The chemical problem at this site is how to cover a surface where aromatic and aliphatic side chains lie among charged ones. Burying nonpolar surface usually helps binding, while stripping water from a charge is costly unless it finds a partner. The target is a HAD-superfamily hydrolase from Bacillales, and the binder is a helical minibinder of 66 residues. All structures and binding outcomes here are computed rather than measured.

Target sequence: MINAILFDLDGTLLDRDKSVQLFIDNQYERLNNYIGHIPKEKYTQRFTELDNHGYVWKDKVYQQLVMEFDIKKLNWEELLLDYVNEFKHDCVPFPHLHSMLEELSNNKFILGIITNGYGQFQMDNIKALGIEQYFQAILISEWEKIKKPDPQIFTRALKQLNALPNQSVFVGDHPVNDCKASQIVGMKSIWKKNLQWNKVDANFIVEDLAEIPPIINKMG

Starting binder: MTKAARYLSDFRKYRAKGDFLRVFRAAGQWSALAEEAEANGVPEAENYEDIEEAAEEFNSFFDNFR

In silico complex, binder last:
């Protein structure tokens, strides 16, 4: 019988690709006095390309943008500071996020988040989505000093939830950090489909968050 | 004190103060030093151990900004 469900944030609850697009459009407008000499589509498309779905460090992204577009009135540190401070204003949830969490909460499931990233940045984004209240445990790798796929972050989360691994599910989009890592500690995994990968060893696959409550009920 | 040791000291100090512009600057200074050392060998006033001692902390820091 499943009684605990833990989630990744980026690419699982937060639609990072859409959030990045909204953020970078708004960054361009906020900082137009400094970067407006660059055509907007060139700046935003190049950021998105360099960011590579979040796999590239943002200092490297902004260093490259400053050099490539000859940005003289701002340095990369100031652009990165803007990213860190403003991204929370542009968070886009995946469809059915709130209704899915509300249904799980109403059915008395214990909920948690395990996410890799900068502590305050990840927490700000969780709050911006309006979902913090659903979760009994929120573990962010920088604050924990442990990151996925290290099993210790999963066992720490389960301990905080007072949950057994074999009664717990992890939902994530990364085949190694989320699906494989959670299975290694004895949890079941749901892979939220991400077109960056073709083959994932997970117990279940979903495309839409609304599919999660029925799947949890099938697990018994 | 080597530059690598000073950049790490500055990074920790400014991170504790919440001065993120100076945090990012110290991290960038270390990164430039590490790239120079990889390409051209460790500069005379530096040593490999100080550069590598800082590397895990700085790389872990940048990894948070994916």
């Amino acid at each position: 019988m499943i009684n605990a469900i833990l989630f990744d944030l980026d690419g699982t609850l937060l639609d990072r690709d859409k959030s990045v697009q909204l953020f970078i459009d708004n960054q361009y407008e906020r900082l137009n006095n400094y970067i407006g000499h660059i055509p907007k589509e060139k700046y935003t498309q190049r950021f998105t390309e360099l960011d590579n779905h979040g796999y590239v460090w943002k200092d490297k992204v902004y260093q490259q943008l400053v050099m490539e577009f000859d940005i003289k009135k701002l340095n990369w540190e100031e652009l990165l500071l803007d990213y860190v401070n403003e991204f929370k204003h542009d968070c886009v949830p995946f469809p059915h996020l709130h209704s899915m969490l509300e249904e799980l909460s109403n059915n008395k499931f214990i909920l948690g988040i395990i996410t890799n990233g900068y502590g305050q940045f990840q927490m700000d984004n969780i709050k911006a989505l309006g979902i913090e209240q659903y979760f009994q445990a929120i573990l962010i790798s920088e604050w924990e000093k442990i990151k996925k796929p290290d099993p210790q972050i999963f066992t720490r989360a389960l301990k905080q939830l007072n949950a057994l691994p074999n009664q717990s599910v992890f939902v994530g989009d990364h085949p190694v950090n989320d699906c494989k890592a959670s299975q290694i500690v004895g949890m079941k995994s749901i892979w939220k489909k991400n077109l960056q990968w073709n083959k994932v060893d997970a117990n279940f696959i979903v495309e839409d968050l609304a599919e999660i409550p029925p799947i949890i009920n099938k697990m018994g | 004190m080597t530059k690598a040791a000073r950049y790490l000291s500055d990074f920790r100090k400014y991170r504790a103060k919440g001065d993120f512009l100076r945090v990012f600057r110290a991290a960038g200074q270390w990164s430039a030093l590490a790239e120079e050392a990889e390409a051209n060998g460790v500069p005379e006033a530096e040593n490999y151990e100080d550069i590598e001692e800082a590397a895990e902390e700085f790389n872990s820091f940048f990894d948070n900004f994916r």

In the starting model, binder helix 2 sets F20 against target Y118, and L21 and F24 against the target helix spanning W76 to L81. Helix 3 and the tail, from N59 to R66, gather around target W57 and Y118. Binder R15, E35 and D63 form salt bridges with target E142, K60 and K147, respectively. Each step mutates the running best, initially this design, and is judged against it.

The N59V variant of the binder is predicted to keep roughly the same affinity. Asparagine and valine both rest against target W57, which suggests that this contact does not need the amide. The mutation is not carried forward.

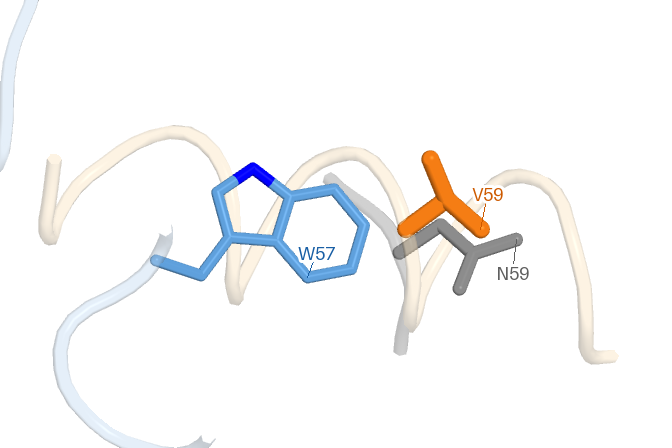
N59V beside target W57, with the old side chain in gray, the new one in orange and target residues in blue. Throughout, dashed lines are the polar contacts of just the one model drawn; the text goes by what most predictions agree on, which may be fewer bonds.

R15K/F65E is predicted to render the binder far less potent at binding the target. Binder R15 normally pairs with target E142, while F65 touches target V84 and Y118 and shares a backbone hydrogen bond with K58. The variant cannot be placed reliably. Lysine keeps the positive charge, so glutamate in a nonpolar spot is the likelier culprit, though this step does not separate the two.

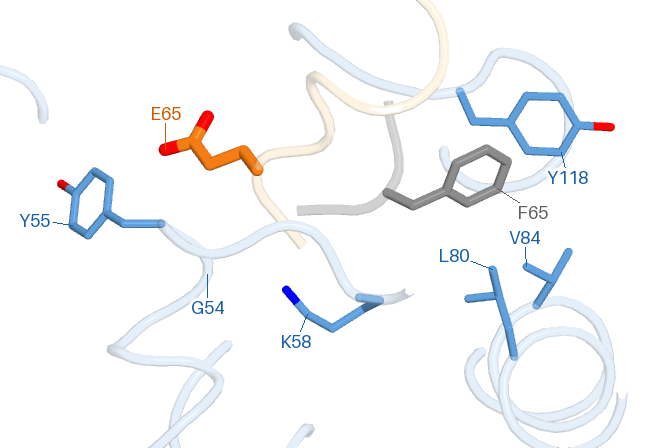
F65E overlaid on the earlier design's pose, with target G54, Y55, K58, L80, V84 and Y118.

Introduced into the binder, L21F gives a lower computed affinity. On helix 2, the phenylalanine lies against target E77 and E78 just as the leucine does, so the contacts do not explain the loss.

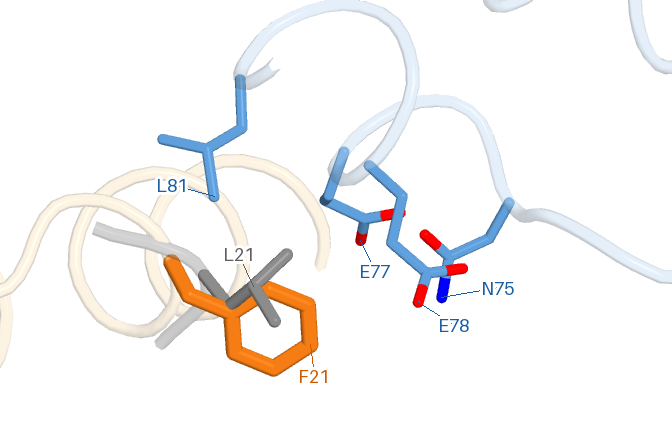
L21F with target N75, E77, E78 and L81.

After L21K, the binder is expected to show a loss in affinity relative to the running best. Lysine might look like a natural partner for target E77 and E78, but it gives up the packing against them and only grazes L81. Nearby, binder F24 trades target W76 for V84. Leucine's fit apparently matters more than a complementary charge, and L21 stays.

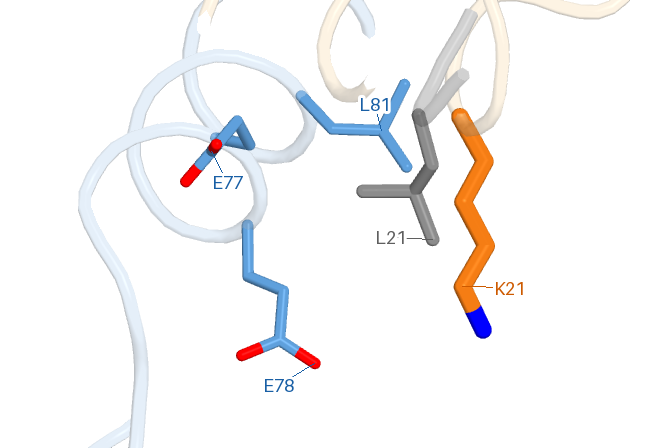
L21K with target E77, E78 and L81.

The N64K mutation is predicted to leave this binder far less able to bind the target. At the end of helix 3, N64 nestles against target G117, Y118 and E142, and its backbone hydrogen-bonds to that of Y118. No dependable pose emerges with lysine, whose longer, charged side chain may not fit where the two backbones come so close.

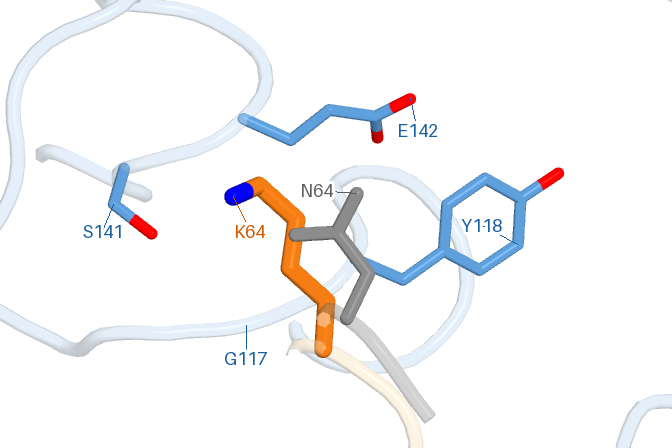
N64K with target G117, Y118, S141 and E142.

Modelled binding after F20L is far stronger. Where phenylalanine packs against target Y118 alone, leucine reaches L81 and V84 as well. Binder R25 also picks up target E77, and binder F62 picks up W76. The smaller, branched side chain probably fits this nonpolar patch better and lets its neighbors settle in. The F20L variant becomes the running best.

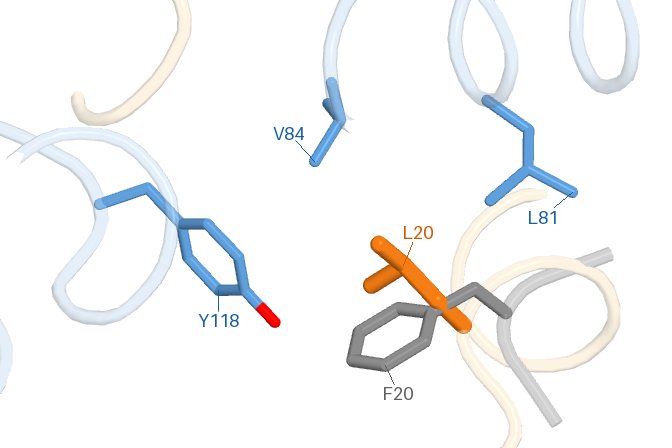
F20L with target L81, V84 and Y118.

The F24S variant loses a great deal of predicted affinity. From helix 2, the F24 ring spans target W76, E77, L80 and L81. Serine is small and polar, so it presumably leaves that surface uncovered, and the model finds no convincing bound arrangement.

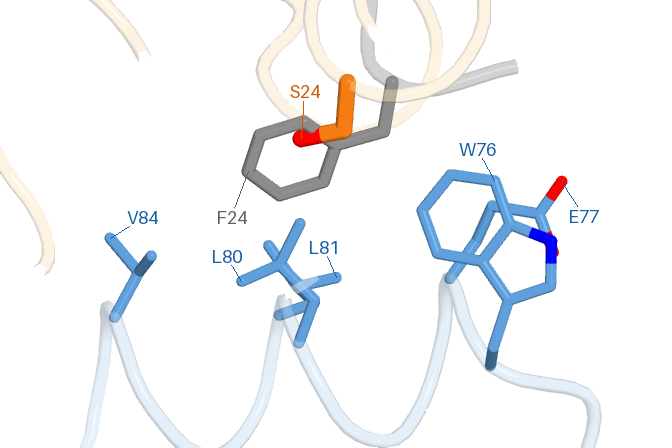
F24S with target W76, E77, L80, L81 and V84.

L20A/F65Y renders the binder much less potent in the prediction, with no reliable pose. Both original side chains touch target V84 and Y118, and L20 also meets L81. Alanine may be too short to fill the space, and tyrosine may bury an unpaired hydroxyl. Either or both could be responsible.

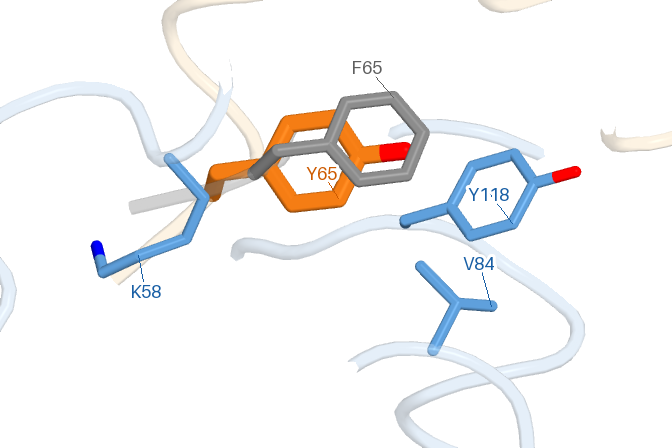
F65Y with target K58, V84 and Y118.

Introduced together, L20I/F24V gives a severely compromised computed affinity. Binder L20 and F24 sit one turn apart and jointly cover the target helix from W76 to V84. The variant's placement is uncertain. Both replacements are hydrophobic, but valine has less reach than phenylalanine, and beta-branching changes how each projects from a helix. Nonpolar character alone seems insufficient, although the individual effects are unknown.

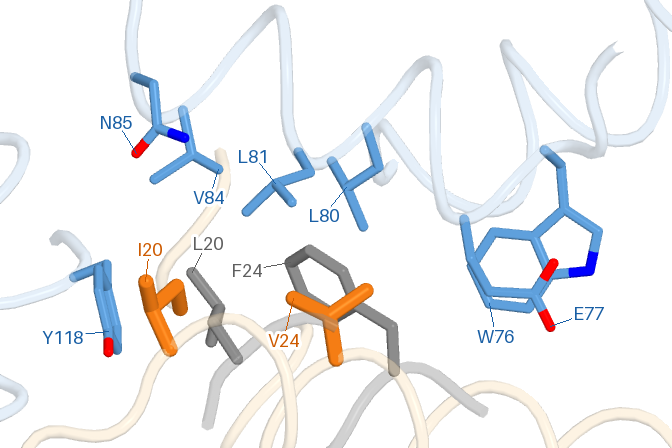
L20I/F24V with target W76, E77, L80, L81, V84, N85 and Y118.

After F62D, the binder is expected to fall far below the running best in affinity. F62, on helix 3, lies against target W57, D59 and W76. Aspartate would take nonpolar surface away from the tryptophans and put a negative charge beside D59, which may be why the variant has no well-defined pose.

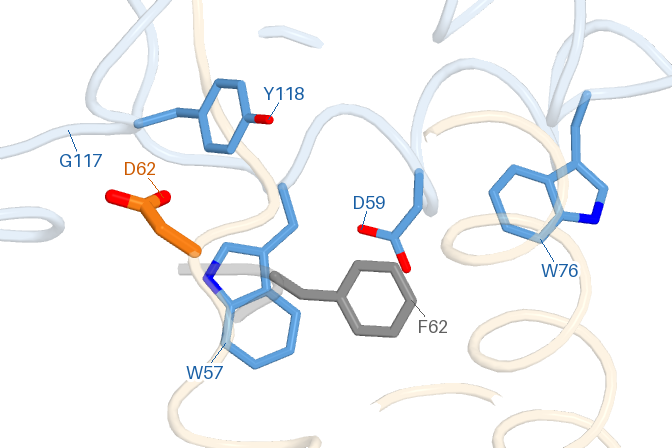
F62D overlaid on the earlier design's pose, with target W57, D59, W76, G117 and Y118.

F24H is predicted to leave the binder much less able to bind, and no trustworthy complex results. Histidine keeps a flat ring, but a smaller and more polar one. It is probably a poor substitute for phenylalanine against target W76, L80 and L81.

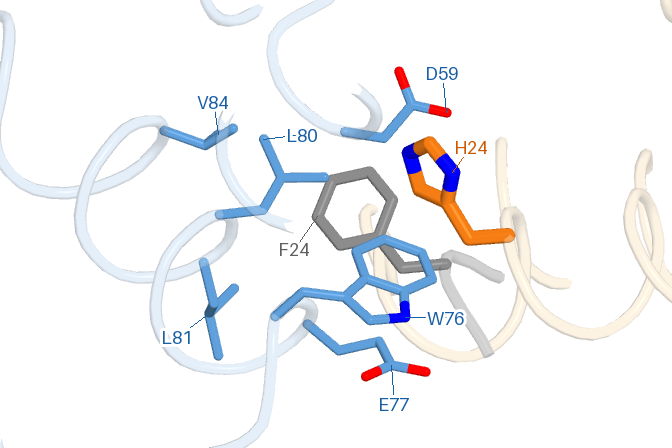
F24H with target D59, W76, E77, L80, L81 and V84.

Computed binding after F65R is far weaker. This tail position loses its packing with target V84 and Y118 and its backbone bond to K58, and the arginine merely brushes W57 and G117. The whole binder shifts, taking its L20 off target Y118, its N59 off W57 and its F62 off W76. New contacts, including a hydrogen bond from binder R66 to the backbone of target D10, evidently do not compensate.

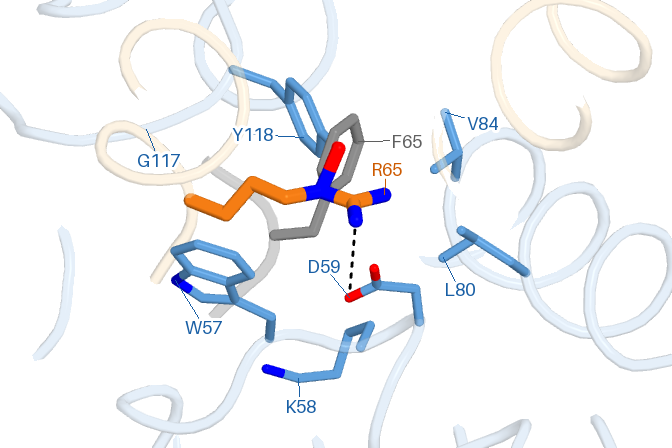
F65R with target W57, K58, D59, L80, V84, G117 and Y118.

The F24H/G28F variant suffers a large drop in predicted affinity and cannot be positioned with confidence. Binder G28 only skims target W76, so a ring there could in principle replace some of the packing that F24 supplies. But F24H alone is already very damaging, and G28F does not rescue it.

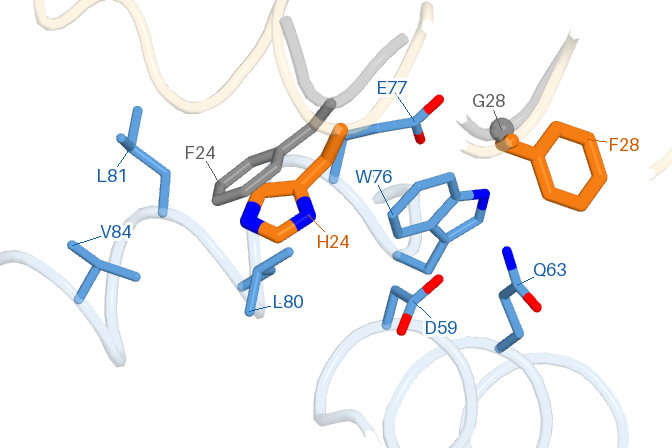
F24H/G28F with target D59, Q63, W76, E77, L80, L81 and V84.

A45S/F62M is predicted to render the binder more potent. Position 45 lies in a loop and makes no lasting target contact as either residue. M62 keeps target W57 and D59 but lets go of W76. Elsewhere, binder S31 gains a hydrogen bond to target K60 and binder F61 meets Y118, while binder F24 loses L81. The flexible methionine plausibly allows this adjustment, but neither mutation is tested alone. Both are carried into the new running best.

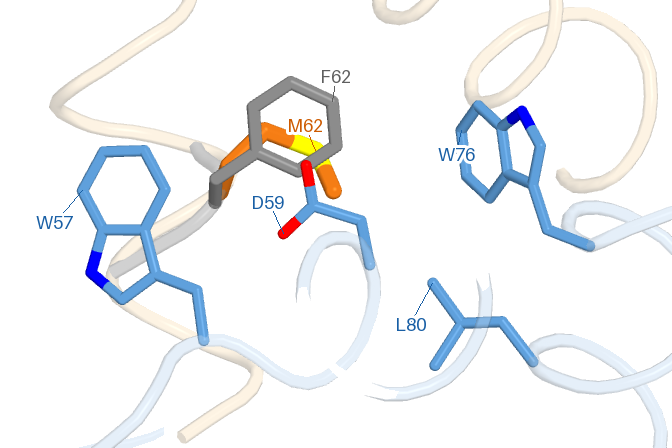
F62M with target W57, D59, W76 and L80.

Introduced into this binder, F24R gives a greatly reduced modelled affinity, with no credible pose. In the running best, F24 packs against target W76, E77 and L80. Arginine could conceivably pair with E77, but its charged tip likely suits the tryptophan and leucine poorly.

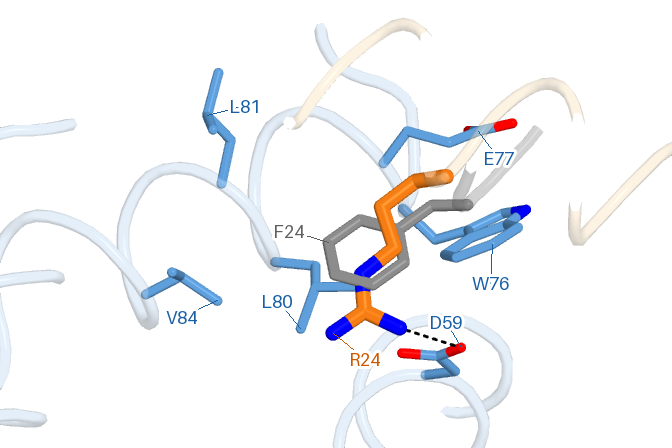
F24R with target D59, W76, E77, L80, L81 and V84.

The overall best design carries F20L/A45S/F62M. It is predicted to bind far better than the start, and its interface is modelled with confidence.

Its sequence: MTKAARYLSDFRKYRAKGDLLRVFRAAGQWSALAEEAEANGVPESENYEDIEEAAEEFNSFMDNFR

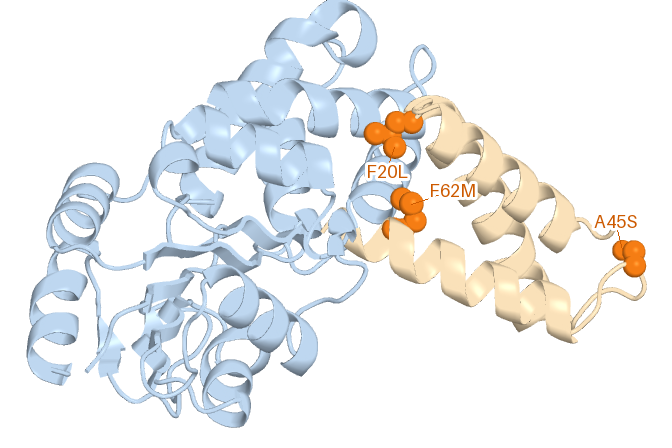
The whole final complex, with the target in pale blue, the binder in pale orange and side chains that differ from the start as orange spheres.

The predictions favor well-fitted nonpolar side chains across target W76, L80, L81, V84 and Y118. That means leucine at binder position 20, the clearest single gain, and phenylalanine at 24 and 65. Leucine also beats phenylalanine and lysine at 21. Beside target W57, position 59 accepts asparagine or valine, while 62 favors a hydrophobic residue, with methionine doing best in the company of A45S.

Around this core, the best model retains backbone hydrogen bonds from binder N64 and F65 to target Y118 and K58. It also keeps salt bridges from binder R15 and D63 to target E142 and K147, though their separate value is untested. The predictions argue against small or polar residues at 24, aspartate at 62, lysine at 64 and a charge at 65. A nearby opposite charge on this target is not reason enough to give up a hydrophobic side chain that fits.